Biochemist: An aspartate stands on a helix of our target, arsenate reductase from Campylobacterales, with leucines close by. A nanobody is modelled against that patch.

The target sequence is MKVYGIKNCDSVRKAVRFLRDRNIDFEMVDFKVNPVGCDTIERWLRQIPVEALFNSRGTSYRRLGLKKLDLDDDQKREWLCRENMLIKRPVIECDDGDIVVGYDEELYKDLFNGQCDT

The starting nanobody is QVQLQESGGGLVQAGGSLRLSCAASGRTSSISAMGWFRQAPGKEREFVTAIRLIRGITNYADSVKGRFTISRDNAKNTAYLQMNSLKPEDTAVYYCAGGRGNAVEFPPAYKYWGQGTQVTVSS

Predicted starting complex, target first:
């Protein structure tokens, strides 16, 4: 199991705490230290729509002025590869390749009752 | 392996009701959400509704809100779709899907699919 995000992000801290409280092993992948490439982004986008991965509410979206560009799905995919700070956090990737985006405690109770590790 | 079996399809007059069932068997612990999708001839498969199995959280397509209700019986590993106030445009093959619940409206998020059951709504 891998947890992708930024160590200091509030939602990432909550996710890590949830996993640790349950003694679930994971690898933390910090985008600032180990950025992900387009191969990873494309693998994720095979299972979720780009809107579920693309953070349009964050500082990076505003700083880059992306709202006025009226991006389509292909452009959003390209931006996620270039600017990992646009990725919604955390992304949890199970060993079978399935992903969960964002922190939701009730959803995590459904998913991490042994099912993610198959 | 999870196997999904739909039942309850058929012919019904407009304004009528049907109840579909989807029974899951096999390694049912590998699914945490069940969804219903439909496909009319010449159209792409579209999302109808989904339920997250443990907490019962539901999602509905706008076109069916207020008319369709999804529920589940976890003891039977079965999801139900109650379809009321049926319209001719509800005519389609209805497919049950099972998966982890990561993107319940997105067909590629589901690993397991039933064979489908025909629902025909006559005017």
């Amino acid at each position: 199991m891998k947890v992708y995000g930024i160590k200091n992000c509030d939602s990432v801290r909550k996710a890590v705490r949830f996993l640790r409280d349950r003694n679930i092993d994971f690898e933390m992948v910090d985008f600032k230290v180990n950025p992900v490439g387009c191969d990873t982004i494309e693998r994720w986008l095979r299972q979720i729509p780009v809107e579920a991965l693309f953070n349009s509410r964050g500082t990076s979206y505003r700083r880059l002025g992306l709202k006025k560009l009226d991006l389509d799905d292909d452009q959003k995919r390209e931006w996620l590869c270039r600017e990992n700070m646009l990725i919604k956090r955390p992304v949890i990737e199970c060993d079978d390749g399935d992903i969960v985006v964002g922190y939701d405690e009730e959803l995590y109770k459904d998913l991490f009752n042994g099912q993610c590790d198959t | 392996q999870v196997q999904l079996q739909e039942s309850g399809g058929g012919l019904v007059q407009a304004g009528g009701s049907l109840r579909l069932s989807c029974a899951a068997s096999g390694r049912t612990s590998s699914i945490s959400a069940m969804g219903w999708f439909r496909q009319a001839p010449g159209k792409e498969r579209e999302f109808v509704t989904a339920i997250r199995l443990i907490r019962g959280i539901t999602n509905y397509a706008d076109s069916v809100k207020g008319r369709f209700t999804i529920s589940r019986d976890n003891a039977k590993n079965t999801a139900y779709l109650q379809m009321n106030s049926l319209k001719p445009e509800d005519t389609a093959v209805y497919y049950c899907a099972g998966g982890r619940g990561n993107a319940v409206e997105f067909p590629p998020a589901y690993k397991y699919w039933g064979q489908g059951t025909q629902v025909t709504v006559s005017s």

Structural biologist: Every structure here is computed, and every verdict on binding is a prediction, not a measurement. That aspartate is the target's Asp110. Numbering runs sequentially along each chain, with no antibody scheme.

Biochemist: The binder's Gly99, in CDR3, has no steady target contact. Any binding penalty from G99R?

Structural biologist: Yes, a predicted penalty. The mutant has no reliable pose. No contact explains this, though the loop may need glycine's flexibility.

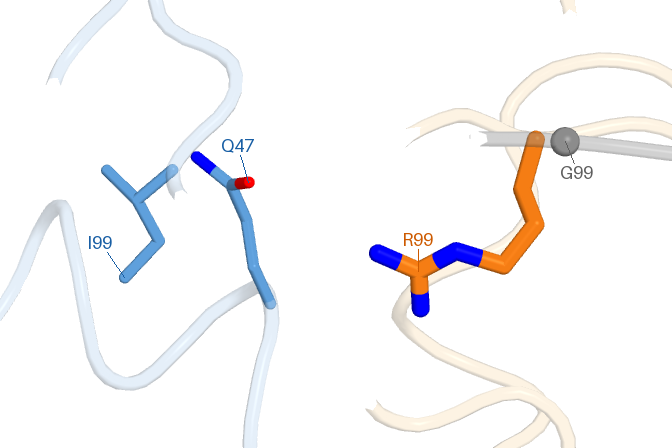
G99R near the target's Gln47 and Ile99, with the old side chain gray, the new one orange and target residues blue. Dashes in these pictures mark polar contacts in a single prediction; the description keeps to bonds found in a majority of the models.

Biochemist: Arg55, in CDR2, forms salt bridges with the target's Glu106 and Asp110 and hydrogen-bonds to Glu106's backbone. Describe the change in predicted affinity from R55N.

Structural biologist: It falls, and the placement becomes uncertain. Short, neutral asparagine probably cannot replace those interactions.

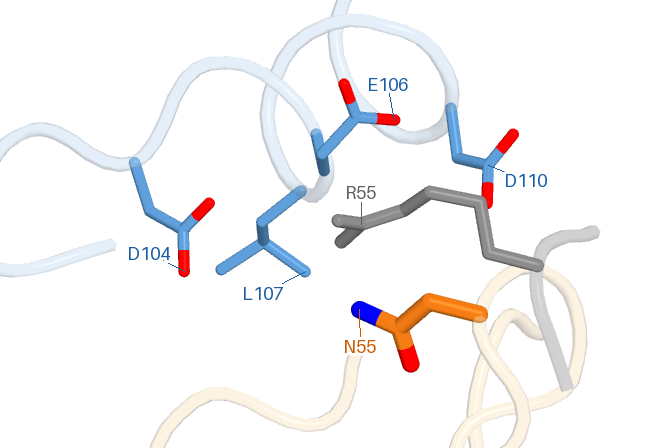
R55N beside the target's Glu106, Leu107 and Asp110.

Biochemist: Ser32, in CDR1, grazes the target's Asp110, Leu111 and Gln115. Arg100, in CDR3, pairs with its Asp96 and Asp98 and lies against Leu111. Is S32E+R100K enhancing, neutral or detrimental?

Structural biologist: Detrimental in the prediction, with no dependable pose. Glutamate may be repelled by Asp110, but the two substitutions cannot be separated.

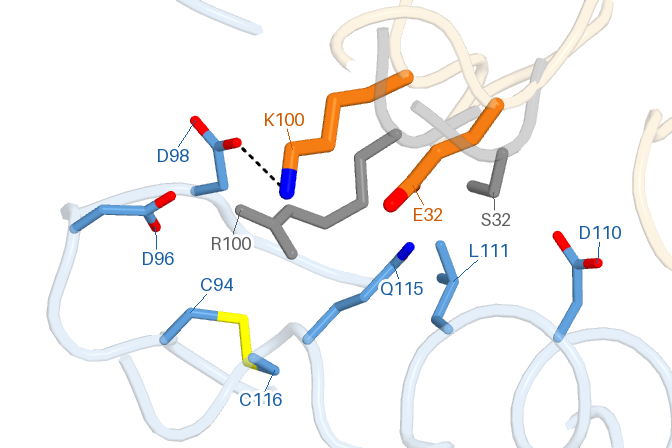
S32E+R100K with the target's Asp96, Asp98, Asp110 and Leu111.

Biochemist: Ile57, in CDR2, makes no lasting contact. Any penalty from I57S?

Structural biologist: None; it's a predicted bonus, and this becomes the current lead. Ser57 hydrogen-bonds to the target's Asp110, although the binder's Ile54 and Arg100 lose some packing. A small polar group seems to suit this acidic spot.

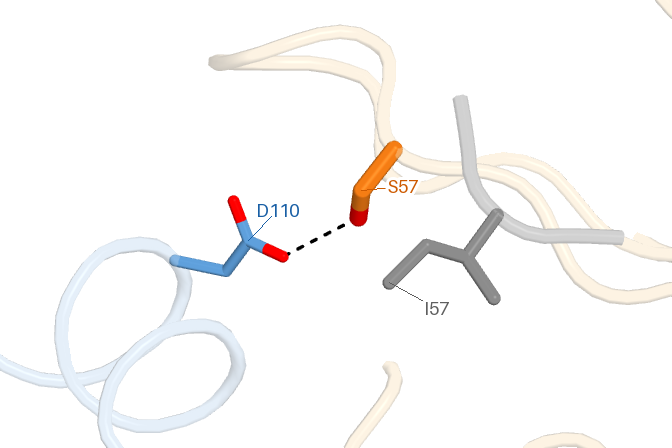
I57S beside the target's Asp110.

Biochemist: In CDR3, Asn102 hydrogen-bonds to the target's Gln47 and Ile99 backbone, while Phe106 rests on its Pro49. How does N102H+F106P change predicted affinity?

Structural biologist: It falls sharply, and no clear pose emerges. Proline removes an aromatic ring and constrains the backbone, but histidine could contribute too.

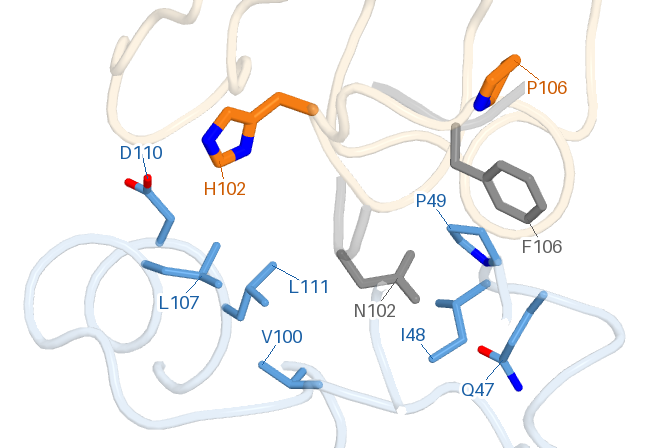
N102H+F106P laid onto the earlier pose, near the target's Gln47, Ile48 and Pro49.

Biochemist: In the current lead, Arg55 keeps both salt bridges and leans on the target's Lys109. How would you classify R55K?

Structural biologist: Detrimental to predicted affinity, without a trustworthy pose. Charge alone seems insufficient; arginine's broad guanidinium offers more ways to hydrogen-bond.

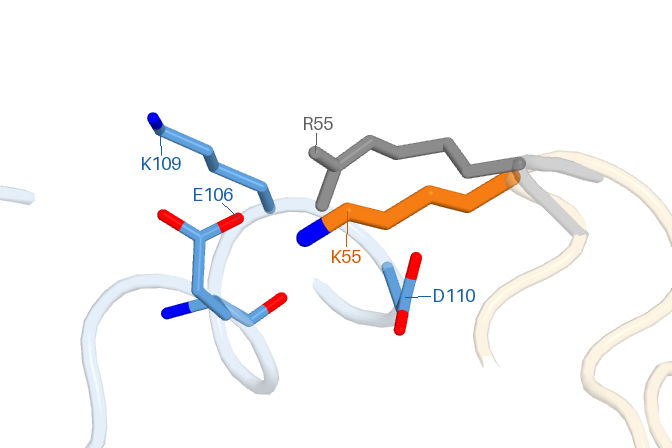
R55K laid onto the earlier pose, with the target's Glu106, Lys109 and Asp110.

Biochemist: Arg52, in CDR2, lies against the target's Leu107 and pairs with Asp110. Phe106 still meets Pro49. Any penalty from R52F+F106M?

Structural biologist: Yes, a large predicted one, and the pose is unresolved. Phenylalanine cannot form a salt bridge and methionine lacks a flat ring, so either could be responsible.

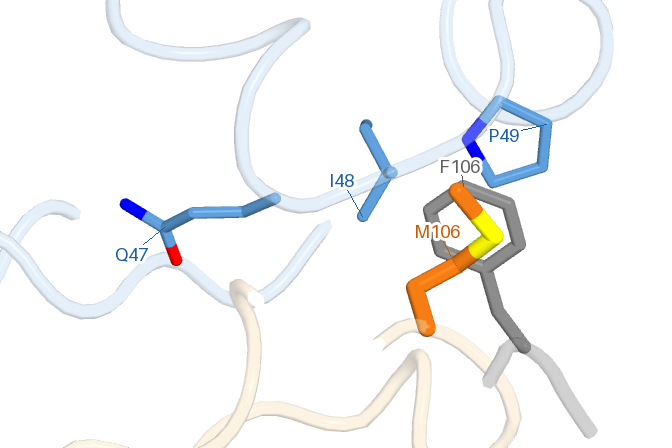
F106M beside the target's Gln47, Ile48 and Pro49.

Biochemist: Ser29, in CDR1, has no steady contact in the current lead. What happens to predicted affinity with S29F?

Structural biologist: It holds about steady, so the current lead stays. The ring finds no partner either.

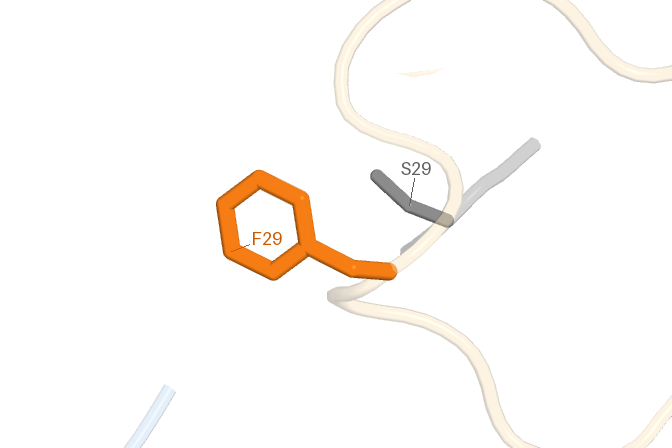
S29F, with no target residue close enough to draw.

Biochemist: Arg52 pairs with the target's Asp110, and Arg100 with its Asp96 and Asp98. Is R52Y+R100T enhancing, neutral or detrimental?

Structural biologist: Detrimental, the prediction says. Tyr52 has no steady contact, while Thr100 packs against the target's Asp98 and Leu111. The pose shifts, bringing the binder's Ser32 and Ile54 into contact but breaking Arg55's bridge to Glu106. Losing several ion pairs together may outweigh the new packing.

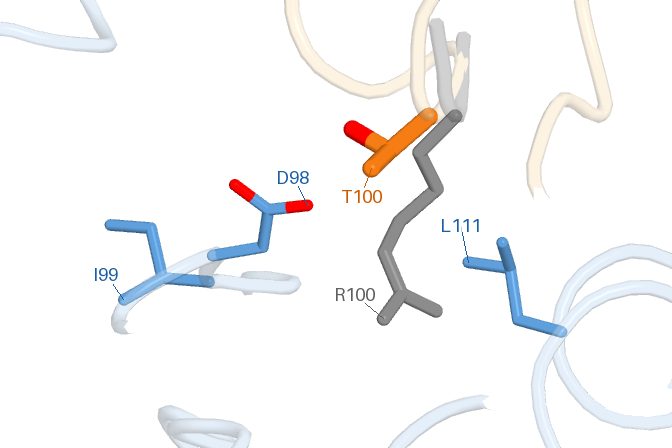
R100T near the target's Asp98, Ile99 and Leu111, with the old binder laid onto the new pose.

Biochemist: Now Arg100 alone, with its two salt bridges. Any penalty from R100Y?

Structural biologist: None; predicted binding improves, and this mutant, carrying Ser57, becomes the current lead. Tyr100 nestles against the target's Cys94, Asp98 and Leu111 and hydrogen-bonds to Leu111's backbone. Filling this partly hydrophobic spot apparently matters more than charge.

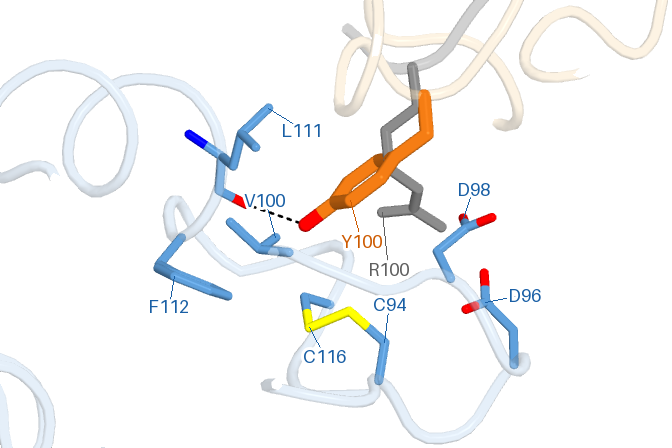
R100Y among the target's Cys94, Asp96, Asp98 and Leu111.

Biochemist: Arg55 still bridges the target's Glu106 and Asp110. Describe the predicted effect of R55D.

Structural biologist: Affinity falls steeply, and the binder has no convincing placement. A carboxylate facing two others is probably repelled.

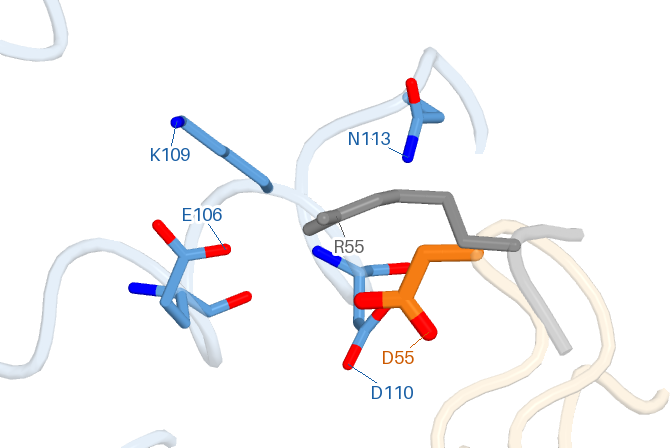
R55D laid onto the earlier pose, with the target's Glu106, Lys109 and Asp110.

Biochemist: Ser57 hydrogen-bonds to the target's Asp110. How would you classify S57R?

Structural biologist: Strongly detrimental to predicted binding, with the pose in doubt. The charge looks complementary, but arginine may be too bulky, or unwelcome near the binder's Arg52 and Arg55.

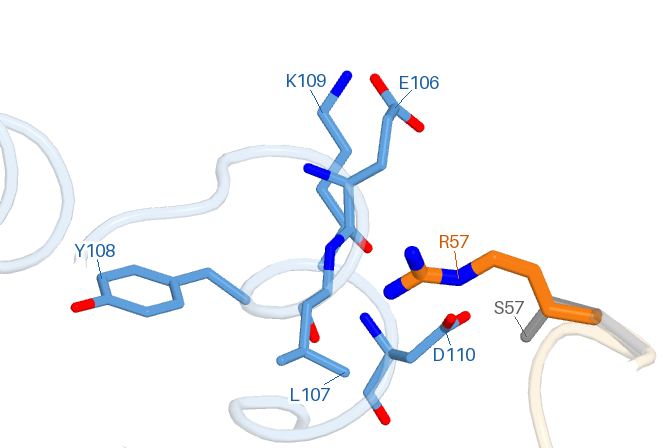
S57R laid onto the earlier pose, near the target's Glu106, Leu107 and Asp110.

Biochemist: Phe106 now covers the target's Gln47, Ile48 and Pro49. Any penalty from F106V?

Structural biologist: Yes, a heavy predicted penalty, and no settled pose. Valine is hydrophobic but probably too small to span that surface. This fits the proline and methionine mutants, which also lack the aromatic ring.

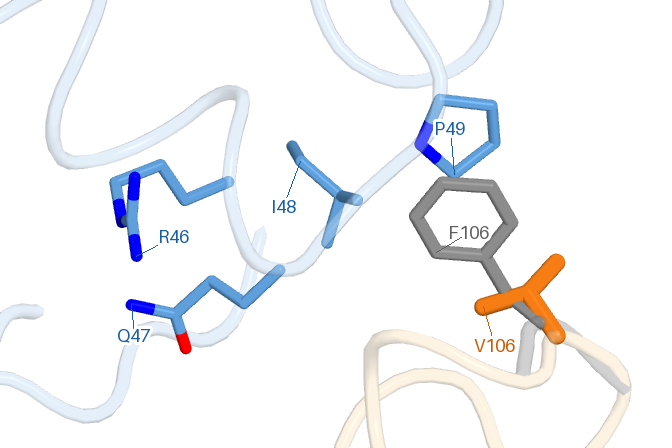
F106V laid onto the earlier pose, beside the target's Gln47, Ile48 and Pro49.

Biochemist: Gly101, in CDR3, just brushes the target's Leu107 and Leu111, and Asn102 bonds to its Gln47 and Ile99. How does G101L+N102Q change predicted affinity?

Structural biologist: It rises greatly, making this the current lead. Leu101 only skims Leu111, but Gln102 packs against the target's Val100, Val101 and Leu107 and hydrogen-bonds to Val101's backbone. The binder's Tyr100 gains contact with Gln115 and Cys116. Meanwhile Arg55 and Ser57 lose their bonds to Asp110, and Arg55 sits near the like-charged Lys109. Glutamine's extra reach may help, though neither substitution is tested alone.

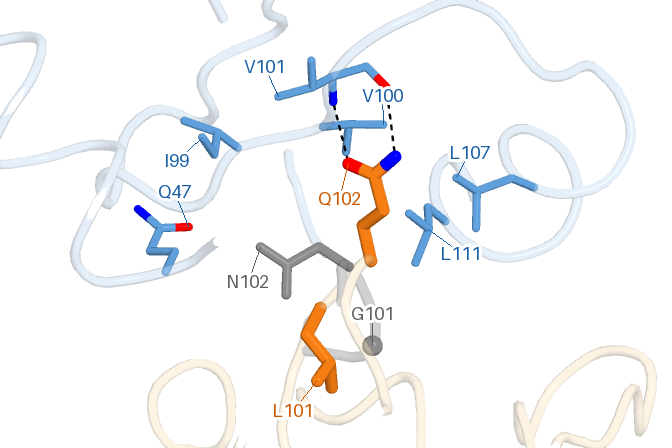
G101L+N102Q with the target's Val100, Val101, Leu107 and Leu111.

Biochemist: Ser30, in CDR1, has no stable contact. Is S30K enhancing, neutral or detrimental?

Structural biologist: Detrimental in the prediction. Lys30 forms a salt bridge with the target's Asp96 and a hydrogen bond to its Thr118 backbone, so the contacts don't explain the loss.

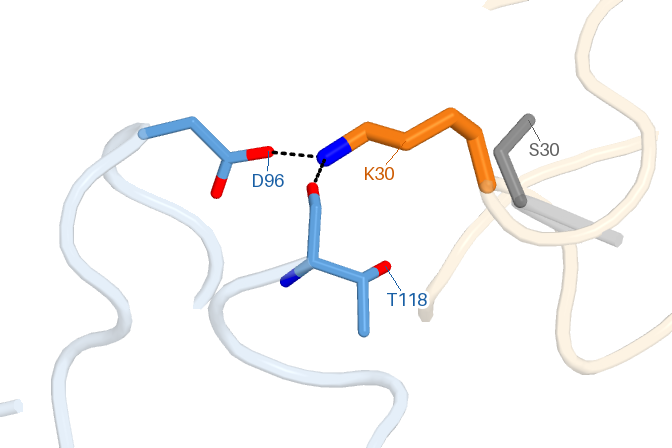
S30K beside the target's Asp96 and Thr118.

Biochemist: Which design comes out best overall?

Structural biologist: The one carrying I57S+R100Y+G101L+N102Q, with a confidently modelled interface and far better predicted binding than the start.

Its sequence is QVQLQESGGGLVQAGGSLRLSCAASGRTSSISAMGWFRQAPGKEREFVTAIRLIRGSTNYADSVKGRFTISRDNAKNTAYLQMNSLKPEDTAVYYCAGGYLQAVEFPPAYKYWGQGTQVTVSS

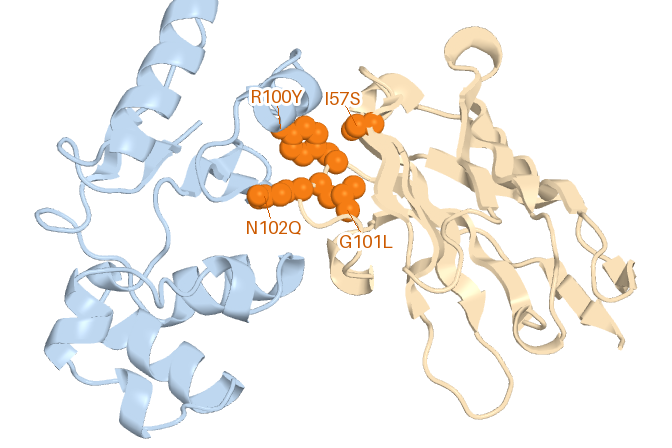
The final complex, with the target pale blue, the binder pale orange and side chains that differ from the start as orange spheres.

Biochemist: So what does this target want from a binder?

Structural biologist: The predictions favor close packing from CDR3: tyrosine at 100 against the target's Cys94 and Leu111, phenylalanine at 106 over its Gln47, Ile48 and Pro49, and Leu101 together with Gln102, which reaches the target's strand backbone.

They also favor arginine at 55, facing the target's Glu106, and a small polar residue at 57. The binder's Arg52 stays against Leu107 and Asp110, though it is never substituted alone, and its untested Lys111 pairs with Asp96 and Asp98.

They argue against arginine at the binder's 57 or 99, lysine at 30, valine at 106, and asparagine, lysine or especially aspartate at 55. The site is acidic, but the predictions give no reward for simply adding positive charge.